Client: The target is a DUF6795 domain-containing protein from Shewanella: MRKLLSLFSKRTKVEIFPATAGRLCLHNQPVKGLQIRRGFYHVSVAKEGVWEQTTTDINGRFYFSEHCIQSVLPAHQLDNAITHQIIEVADNRFIEYHDRYLWSAKSIGRSHISHFQQRLGMLDGDLNQQQQRHNIIGDDGQILVVDSLCHWPMFTIQEANQQRANAVVQV

The starting minibinder is: SEKRAALSSHLASMDQSASIRYAKFIMKVQASGEKLSLEEKIEQLRAEYRKAQGTSEEAEETAREFDRALELRNAYQEELRQ

Computed backbone of the complex, before any changes:
Amino acid sequence: MRKLLSLFSKRTKVEIFPATAGRLCLHNQPVKGLQIRRGFYHVSVAKEGVWEQTTTDINGRFYFSEHCIQSVLPAHQLDNAITHQIIEVADNRFIEYHDRYLWSAKSIGRSHISHFQQRLGMLDGDLNQQQQRHNIIGDDGQILVVDSLCHWPMFTIQEANQQRANAVVQV
Amino acid sequence: SEKRAALSSHLASMDQSASIRYAKFIMKVQASGEKLSLEEKIEQLRAEYRKAQGTSEEAEETAREFDRALELRNAYQEELRQ
């Protein structure tokens, strides 16, 4: 009885995004005043999609603060919940780039977000680039898939080696 | 709950692109200020989505995955209303 009452009175912090930042160019020139939106959908907690918008500065840089929500659900019900994360261009001057994501990912549970933190702090890219699929190793060896036009040179060699190791099940 | 777990499992198994399209459609429906109920808005968007998909085998499989996600979501949402 007391354990059940404690569960009903508790709230669980659900991390959705770490602080998010990057720099955007078009044909190697910073894009000033570009409207960017960051959104999420959580399968269990938030019933409405939430979009936050920002604008790039003169150097093409943008920033979003950390975002968390509160849940009355027990932690074990949150540990297998899906969160969709989306960061994209939301500027009518650049309609041809709207389906090329700066960030598109699914995460499972509350701990997968920490594996995205470094990349989400360095969303550096050129809008003329094609998005690519990145595989990130999560807890317990899970593969976390991110689609993005951004790139992270400091992780490229490590990612290639991990992807080769994960994909090698050949004779 | 089993309904929530089924929805999460299905969303986890969907192709990344299809899953993100599903999430964006739900977010669009939820953000709408129209007078239709949430269920009616979803049904309208589902009809528009299927009309736009065309008839290729790949497009039909994507539409079935999308519809399955909506079915599981509706079942979970009904559980929450109770």
């Amino acid at each position: 009885m007391r354990k059940l009452l404690s569960l009903f009175s508790k709230r669980t912090k659900v991390e959705i995004f770490p602080a998010t930042a990057g720099r955007l160019c078009l044909h190697n020139q910073p894009v000033k005043g570009l409207q960017i939106r960051r959104g999420f959908y959580h399968v269990s907690v938030a019933k409405e999609g939430v979009w936050e918008q920002t604008t790039t500065d003169i150097n093409g840089r943008f920033y979003f603060s950390e975002h968390c929500i509160q849940s009355v659900l027990p932690a074990h019900q949150l540990d297998n919940a899906i969160t969709h994360q989306i960061i994209e261009v939301a500027d009518n001057r650049f309609i041809e780039y709207h389906d090329r994501y700066l960030w598109s990912a699914k995460s499972i549970g509350r701990s997968h977000i920490s594996h995205f933190q470094q990349r989400l702090g360095m969303l550096d890219g050129d809008l003329n680039q094609q998005q690519q699929r990145h595989n990130i190793i999560g807890d317990d060896g899970q593969i976390l898939v991110v689609d993005s036009l951004c790139h992270w040179p400091m992780f490229t060699i490590q990612e290639a080696n991990q992807q080769r190791a994960n994909a090698v099940v050949q004779v | 709950s089993e309904k929530r777990a089924a929805l999460s499992s299905h969303l986890a198994s969907m192709d990344q692109s299809a899953s993100i399209r599903y999430a964006k459609f739900i977010m669009k429906v939820q953000a709408s200020g129209e007078k239709l109920s949430l269920e009616e808005k979803i049904e309208q968007l589902r009809a528009e989505y299927r009309k736009a998909q065309g008839t290729s085998e790949e497009a039909e499989e994507t539409a079935r995955e999308f519809d399955r996600a909506l079915e599981l979501r509706n079942a979970y949402q009904e559980e929450l209303r109770q």

Consultant: Every structure and outcome here comes from computer prediction, not from measurement at the bench.

Client: Would S37T be a step backward for this binder?

Consultant: No, a predicted step forward, so it is kept. The binder's position 37 lies in a loop, and neither serine nor threonine makes lasting contact with the target, so the contacts leave the gain unexplained.

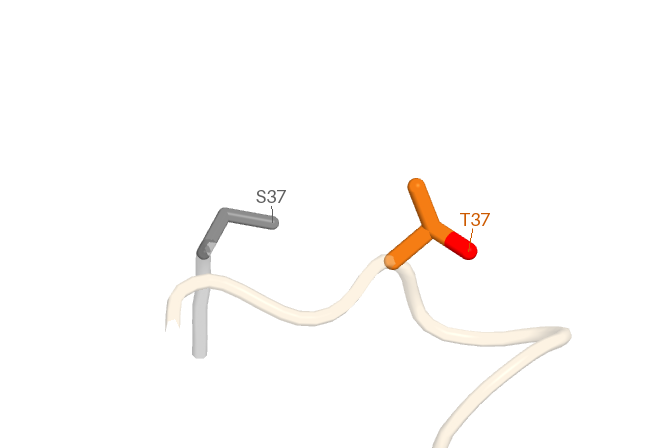
S37T, with the old binder laid onto the new pose, the old side chain gray and the new one orange; no target residue, otherwise blue, is near enough to draw. These views use one predicted model apiece and draw its polar contacts as dashes; the text counts only contacts that most of the models share.

Client: Which direction does binding move with S19E/I26Y?

Consultant: Sharply downward in the prediction, and both are dropped. In the binder's second helix, Ser19 hydrogen-bonds to the target's His84, and Ile26 rests against its Tyr41. The variant cannot be placed reliably. Either larger side chain might crowd this face, but their effects cannot be separated.

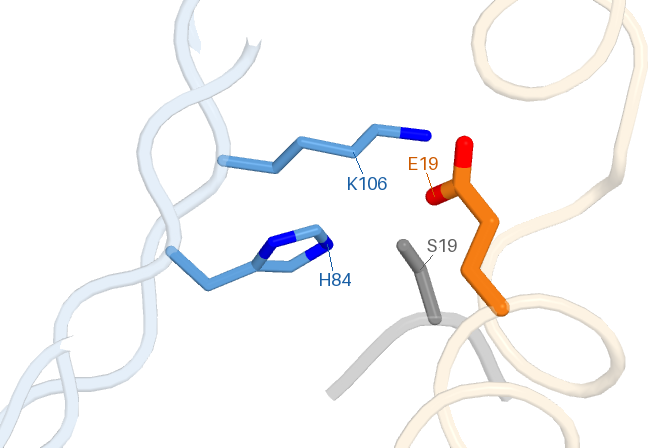
S19E beside the target's His84 and Lys106, with the variant laid onto the earlier pose.

Client: Is complex formation with the target favoured or disfavoured by R4M?

Consultant: Favoured, the prediction says, and this becomes the best design so far. Arg4, in the binder's first helix, touches the target's Leu73 and hydrogen-bonds to its Gln77. Methionine gives up that bond and nestles among the target's Val43, Gln77 and Ala81, while the binder's Tyr76 replaces Leu7 against Val43. A flexible, nonpolar chain probably suits this partly greasy patch.

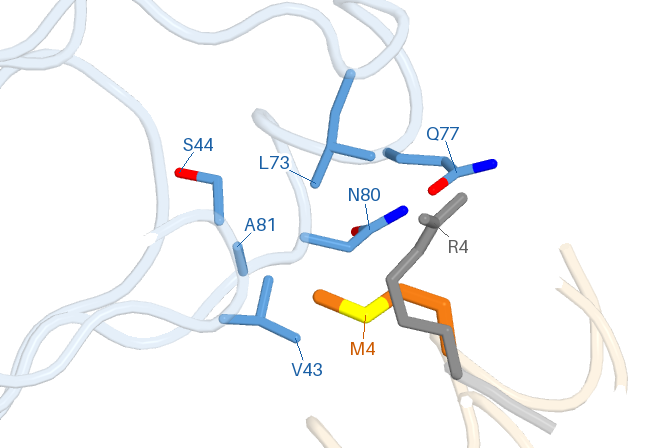
R4M near the target's Val43, Leu73, Gln77 and Ala81.

Client: Would Q16N/A23M set the binder back?

Consultant: Yes, predicted binding worsens greatly, and neither stays. In the binder's second helix, Gln16 hydrogen-bonds to the backbone of the target's Ser104 and Val145, while Ala23 fits against the target's Tyr41 and His84. The variant finds no dependable position. Methionine may overfill the alanine's space, though this design alone cannot assign blame.

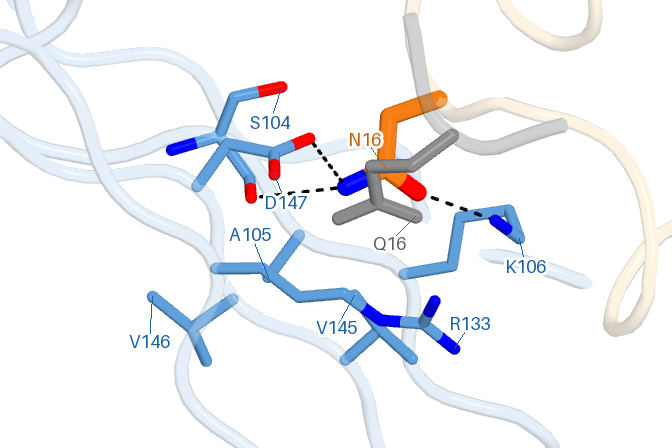
Q16N among the target's Ser104, Ala105, Val145 and Asp147.

Client: Which way does binding move with Q16N alone?

Consultant: Downward, by prediction, so it is discarded. The shorter asparagine keeps the bond to the target's Ser104 and gains one to Asp147, but loses the Val145 backbone bond and the Ala105 contact. A poorer fit there may be the cost. Since this drop is milder, A23M probably adds to the damage in the pair.

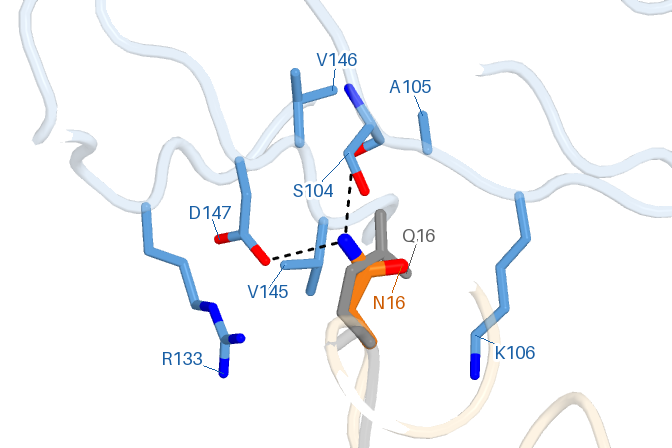
Q16N with the target's Ser104, Ala105, Val145 and Asp147.

Client: Is the complex favoured or disfavoured by R73Y?

Consultant: Disfavoured in the model, so arginine stays. From the binder's fourth helix, Arg73 hydrogen-bonds to the target's Tyr41, which the new tyrosine only grazes. Other contacts both come and go, so no single cause stands out.

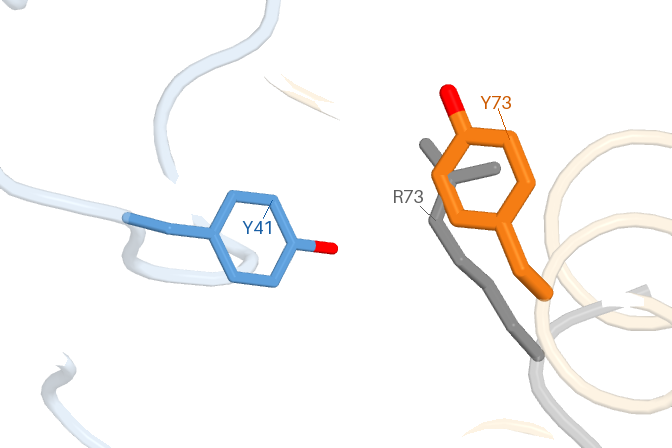
R73Y beside the target's Tyr41.

Client: Would A5Q be a step backward?

Consultant: Yes, predicted binding weakens, and it is left out. Ala5, in the binder's first helix, has no regular partner, and glutamine merely brushes the target's Asn80. Meanwhile the binder's Gln16 loses touch with the target's Ala105, and its Arg73 with Tyr41, perhaps through a small shift in seating.

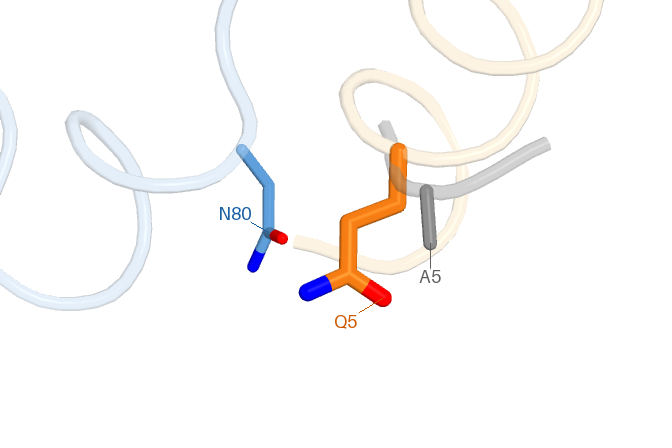
A5Q near the target's Asn80.

Client: Where does binding go with I26W?

Consultant: Steeply downward, as modelled, so Ile26 remains. Tryptophan still leans on the target's Tyr41, and the binder's Gln16 slips off the target's Ala105, which hardly explains so large a fall. With tyrosine here also part of a poor design, I suspect this position tolerates big rings badly.

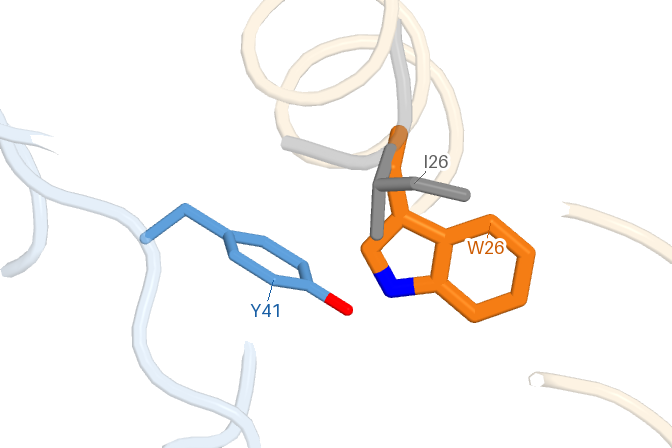
I26W beside the target's Tyr41.

Client: Is complex formation favoured or disfavoured by Q16V/R73I?

Consultant: Favoured, in the prediction, and both join the best design so far. The binder's Val16 gives up glutamine's backbone bonds but keeps contact with the target's Ala105 and Val145, good company for a compact nonpolar group. Its Ile73 only skims the target's Tyr41 and Val43, while its Ser8 now meets the target's Asn80. Neither swap can claim the credit alone, but the old hydrogen bonds appear dispensable in this combination.

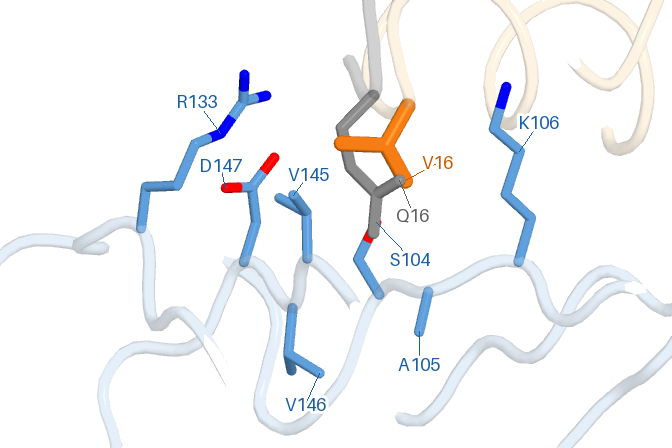
Q16V among the target's Ser104, Ala105 and Val145.

Client: Would K24M cost the binder ground?

Consultant: Yes, a great deal of predicted binding, so lysine stays. Lys24, in the binder's second helix, lies along the target's Ile86 and Tyr101, hydrogen-bonds to Tyr101 and forms a salt bridge with Glu88. With methionine, no trustworthy complex emerges. The charged tip seems to matter despite the target's like-charged Arg37 nearby.

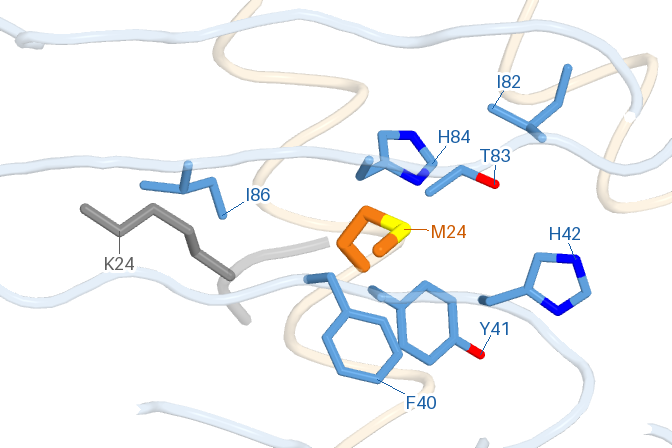
K24M near the target's Tyr41, His84 and Ile86, with the variant laid onto the earlier pose.

Client: Which direction does binding take with M27R?

Consultant: Far downward, by prediction, and it is rejected. Met27, in the same binder helix, settles against the target's Gly39, Phe40, Tyr41 and Trp51. The arginine variant has no convincing placement, plausibly because burying a charge on this largely aromatic surface is costly.

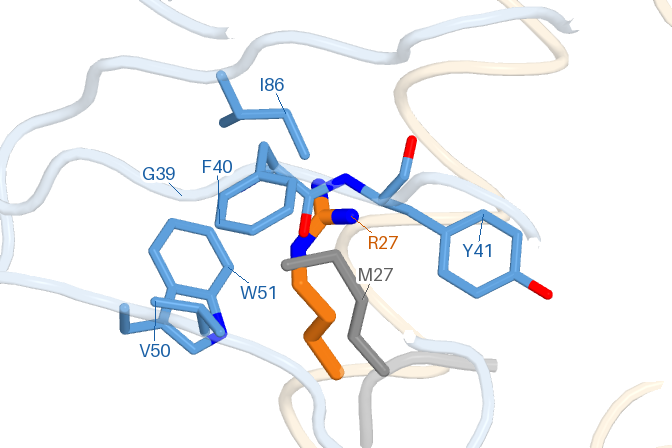
M27R by the target's Gly39, Phe40, Tyr41 and Trp51, with the variant laid onto the earlier pose.

Client: Is the complex favoured or disfavoured by M4Y?

Consultant: Disfavoured, as computed, so Met4 stays. Tyrosine hydrogen-bonds to the backbone of the target's Gln77 but loses methionine's contacts with Val43 and Ala81. As with arginine, a bond to Gln77 seems worth less than filling that nonpolar patch.

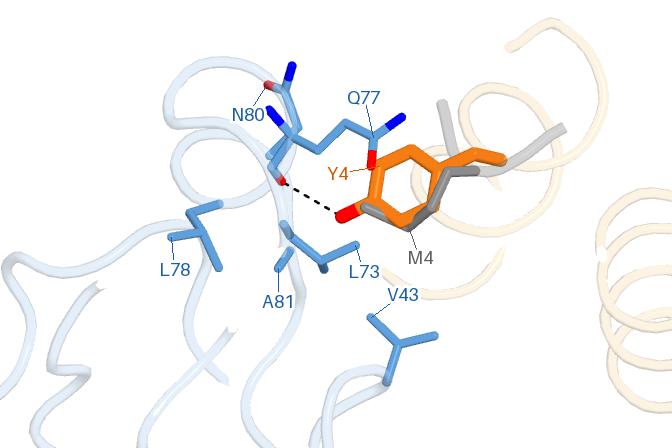
M4Y near the target's Val43, Gln77 and Ala81.

Client: Would A12S/L80E be a step backward?

Consultant: Yes, a long one in predicted binding, and both are dropped. In the binder's first helix, Ser12 retains alanine's backbone bond to the target's Lys106. Its position 80, in the fourth helix, stays clear of the target either way. The binder's Ser8 loses the target's Asn80, but the contacts explain little. Replacing leucine with a charge might unsettle the binder's fold, though neither swap is isolated.

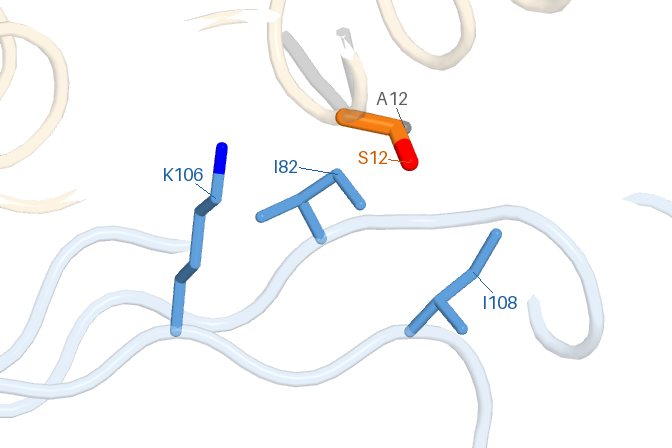
A12S near the target's Ile82, Lys106 and Ile108.

Client: Which way does binding move with L11Q?

Consultant: Sharply downward in the model, so leucine remains. Leu11, in the binder's first helix, presses against the target's Ile82, and its backbone bonds to Lys106. With glutamine the docking becomes uncertain, probably because a polar amide is a poor partner for isoleucine.

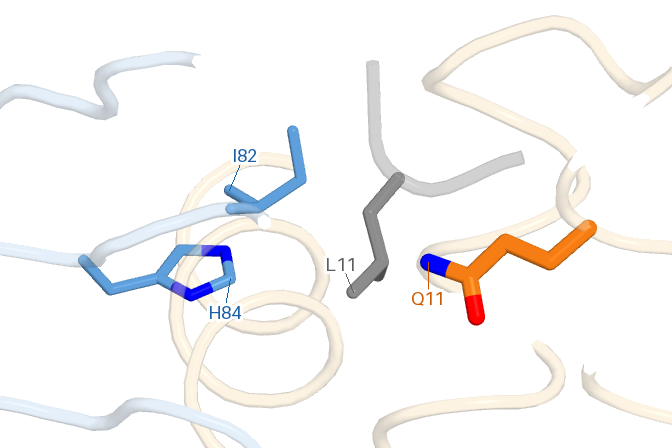
L11Q by the target's Ile82 and His84, with the variant laid onto the earlier pose.

Client: Is complex formation favoured or disfavoured by S1N?

Consultant: Neither; predicted formation is about the same, and the swap is not kept. At the binder's tip, both residues only brush the target's Gln77. The binder's Ser8 and Gln30 lose contact with the target's Asn80 and Lys47, at little apparent cost.

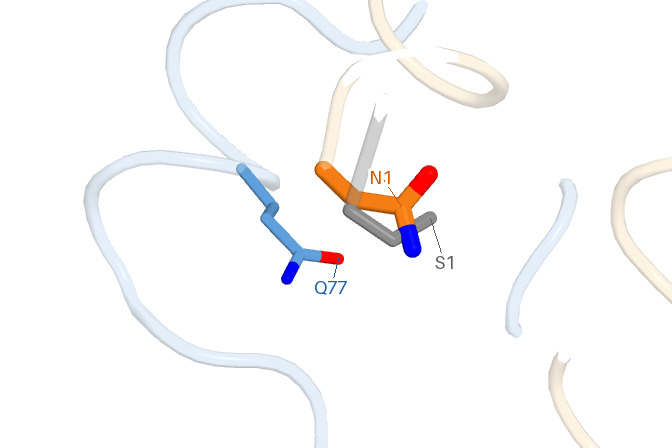
S1N near the target's Gln77.

Client: Would S19Y set the binder back?

Consultant: Yes, predicted binding worsens severely, so serine stays. The binder's small Ser19 hydrogen-bonds to the target's His84, whereas the tyrosine variant cannot be docked with confidence. Together with the glutamate design, this suggests little spare room here.

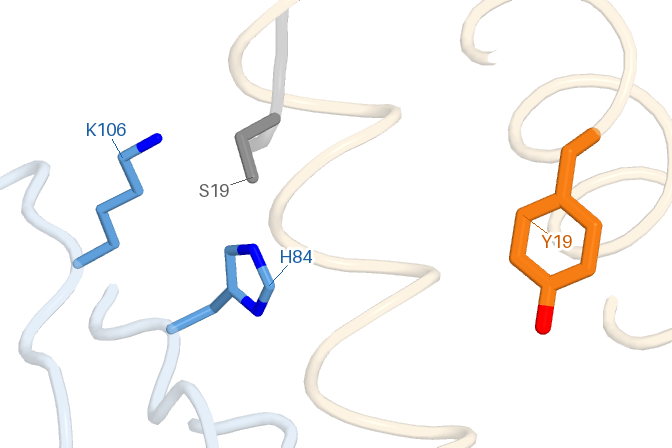
S19Y beside the target's His84 and Lys106, with the variant laid onto the earlier pose.

Client: Which direction does binding move with V16F/L80M?

Consultant: Far downward, as predicted, and neither is kept. The binder's Phe16 reaches beyond the target's Ala105 and Val145 to Lys106, Arg133 and Asp147, while its Met80 stays off the interface. Despite new contacts nearby, the binder loses Asp15's salt bridge to the target's Arg133 and Ser19's bond to His84. The ring may pry these apart, though L80M could contribute.

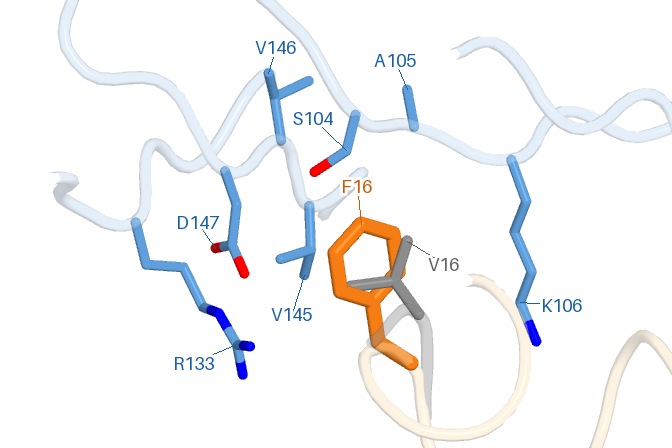
V16F among the target's Ala105, Lys106, Arg133, Val145 and Asp147.

Client: Which design is best overall?

Consultant: The one carrying R4M/Q16V/S37T/R73I, with a confidently modelled interface and far better predicted binding than the start: SEKMAALSSHLASMDVSASIRYAKFIMKVQASGEKLTLEEKIEQLRAEYRKAQGTSEEAEETAREFDRALELINAYQEELRQ

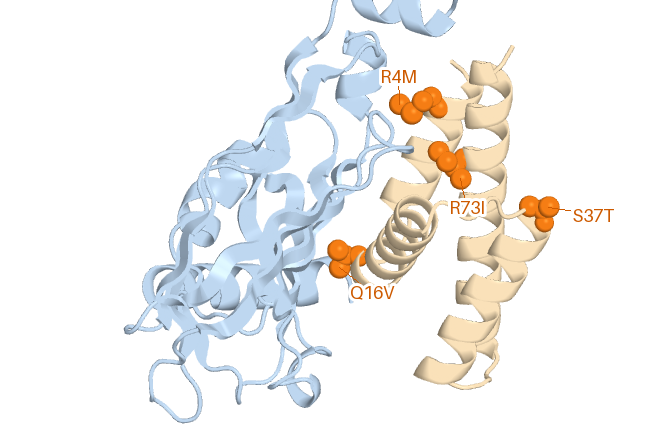
The final complex, with the target pale blue, the binder pale orange and side chains that differ from the start as orange spheres.

Client: What does this target want from a binder?

Consultant: The predictions favour a closely fitting second helix laid across the target's strands. That means nonpolar Met27 against the target's Phe40, Tyr41 and Trp51, Ile26 against Tyr41, and small Ser19 and probably Ala23 by His84. Compact Val16 appears to suit the target's Ala105 and Val145. The binder's Lys24 supplies a positive charge for the target's Glu88, and its Asp15 a negative one for Arg133.

In the first helix, they favour flexible, nonpolar Met4 by the target's Val43 and Ala81, and Leu11 against its Ile82, with the nearby binder backbone bonding to the target's Lys106. They disfavour big rings at binder positions 4, 19, 26 and probably 16, polar or charged replacements at 11 and 27, and loss of the charge at 24. An added hydrogen bond or a wider spread of contacts seems a poor trade for a snug fit.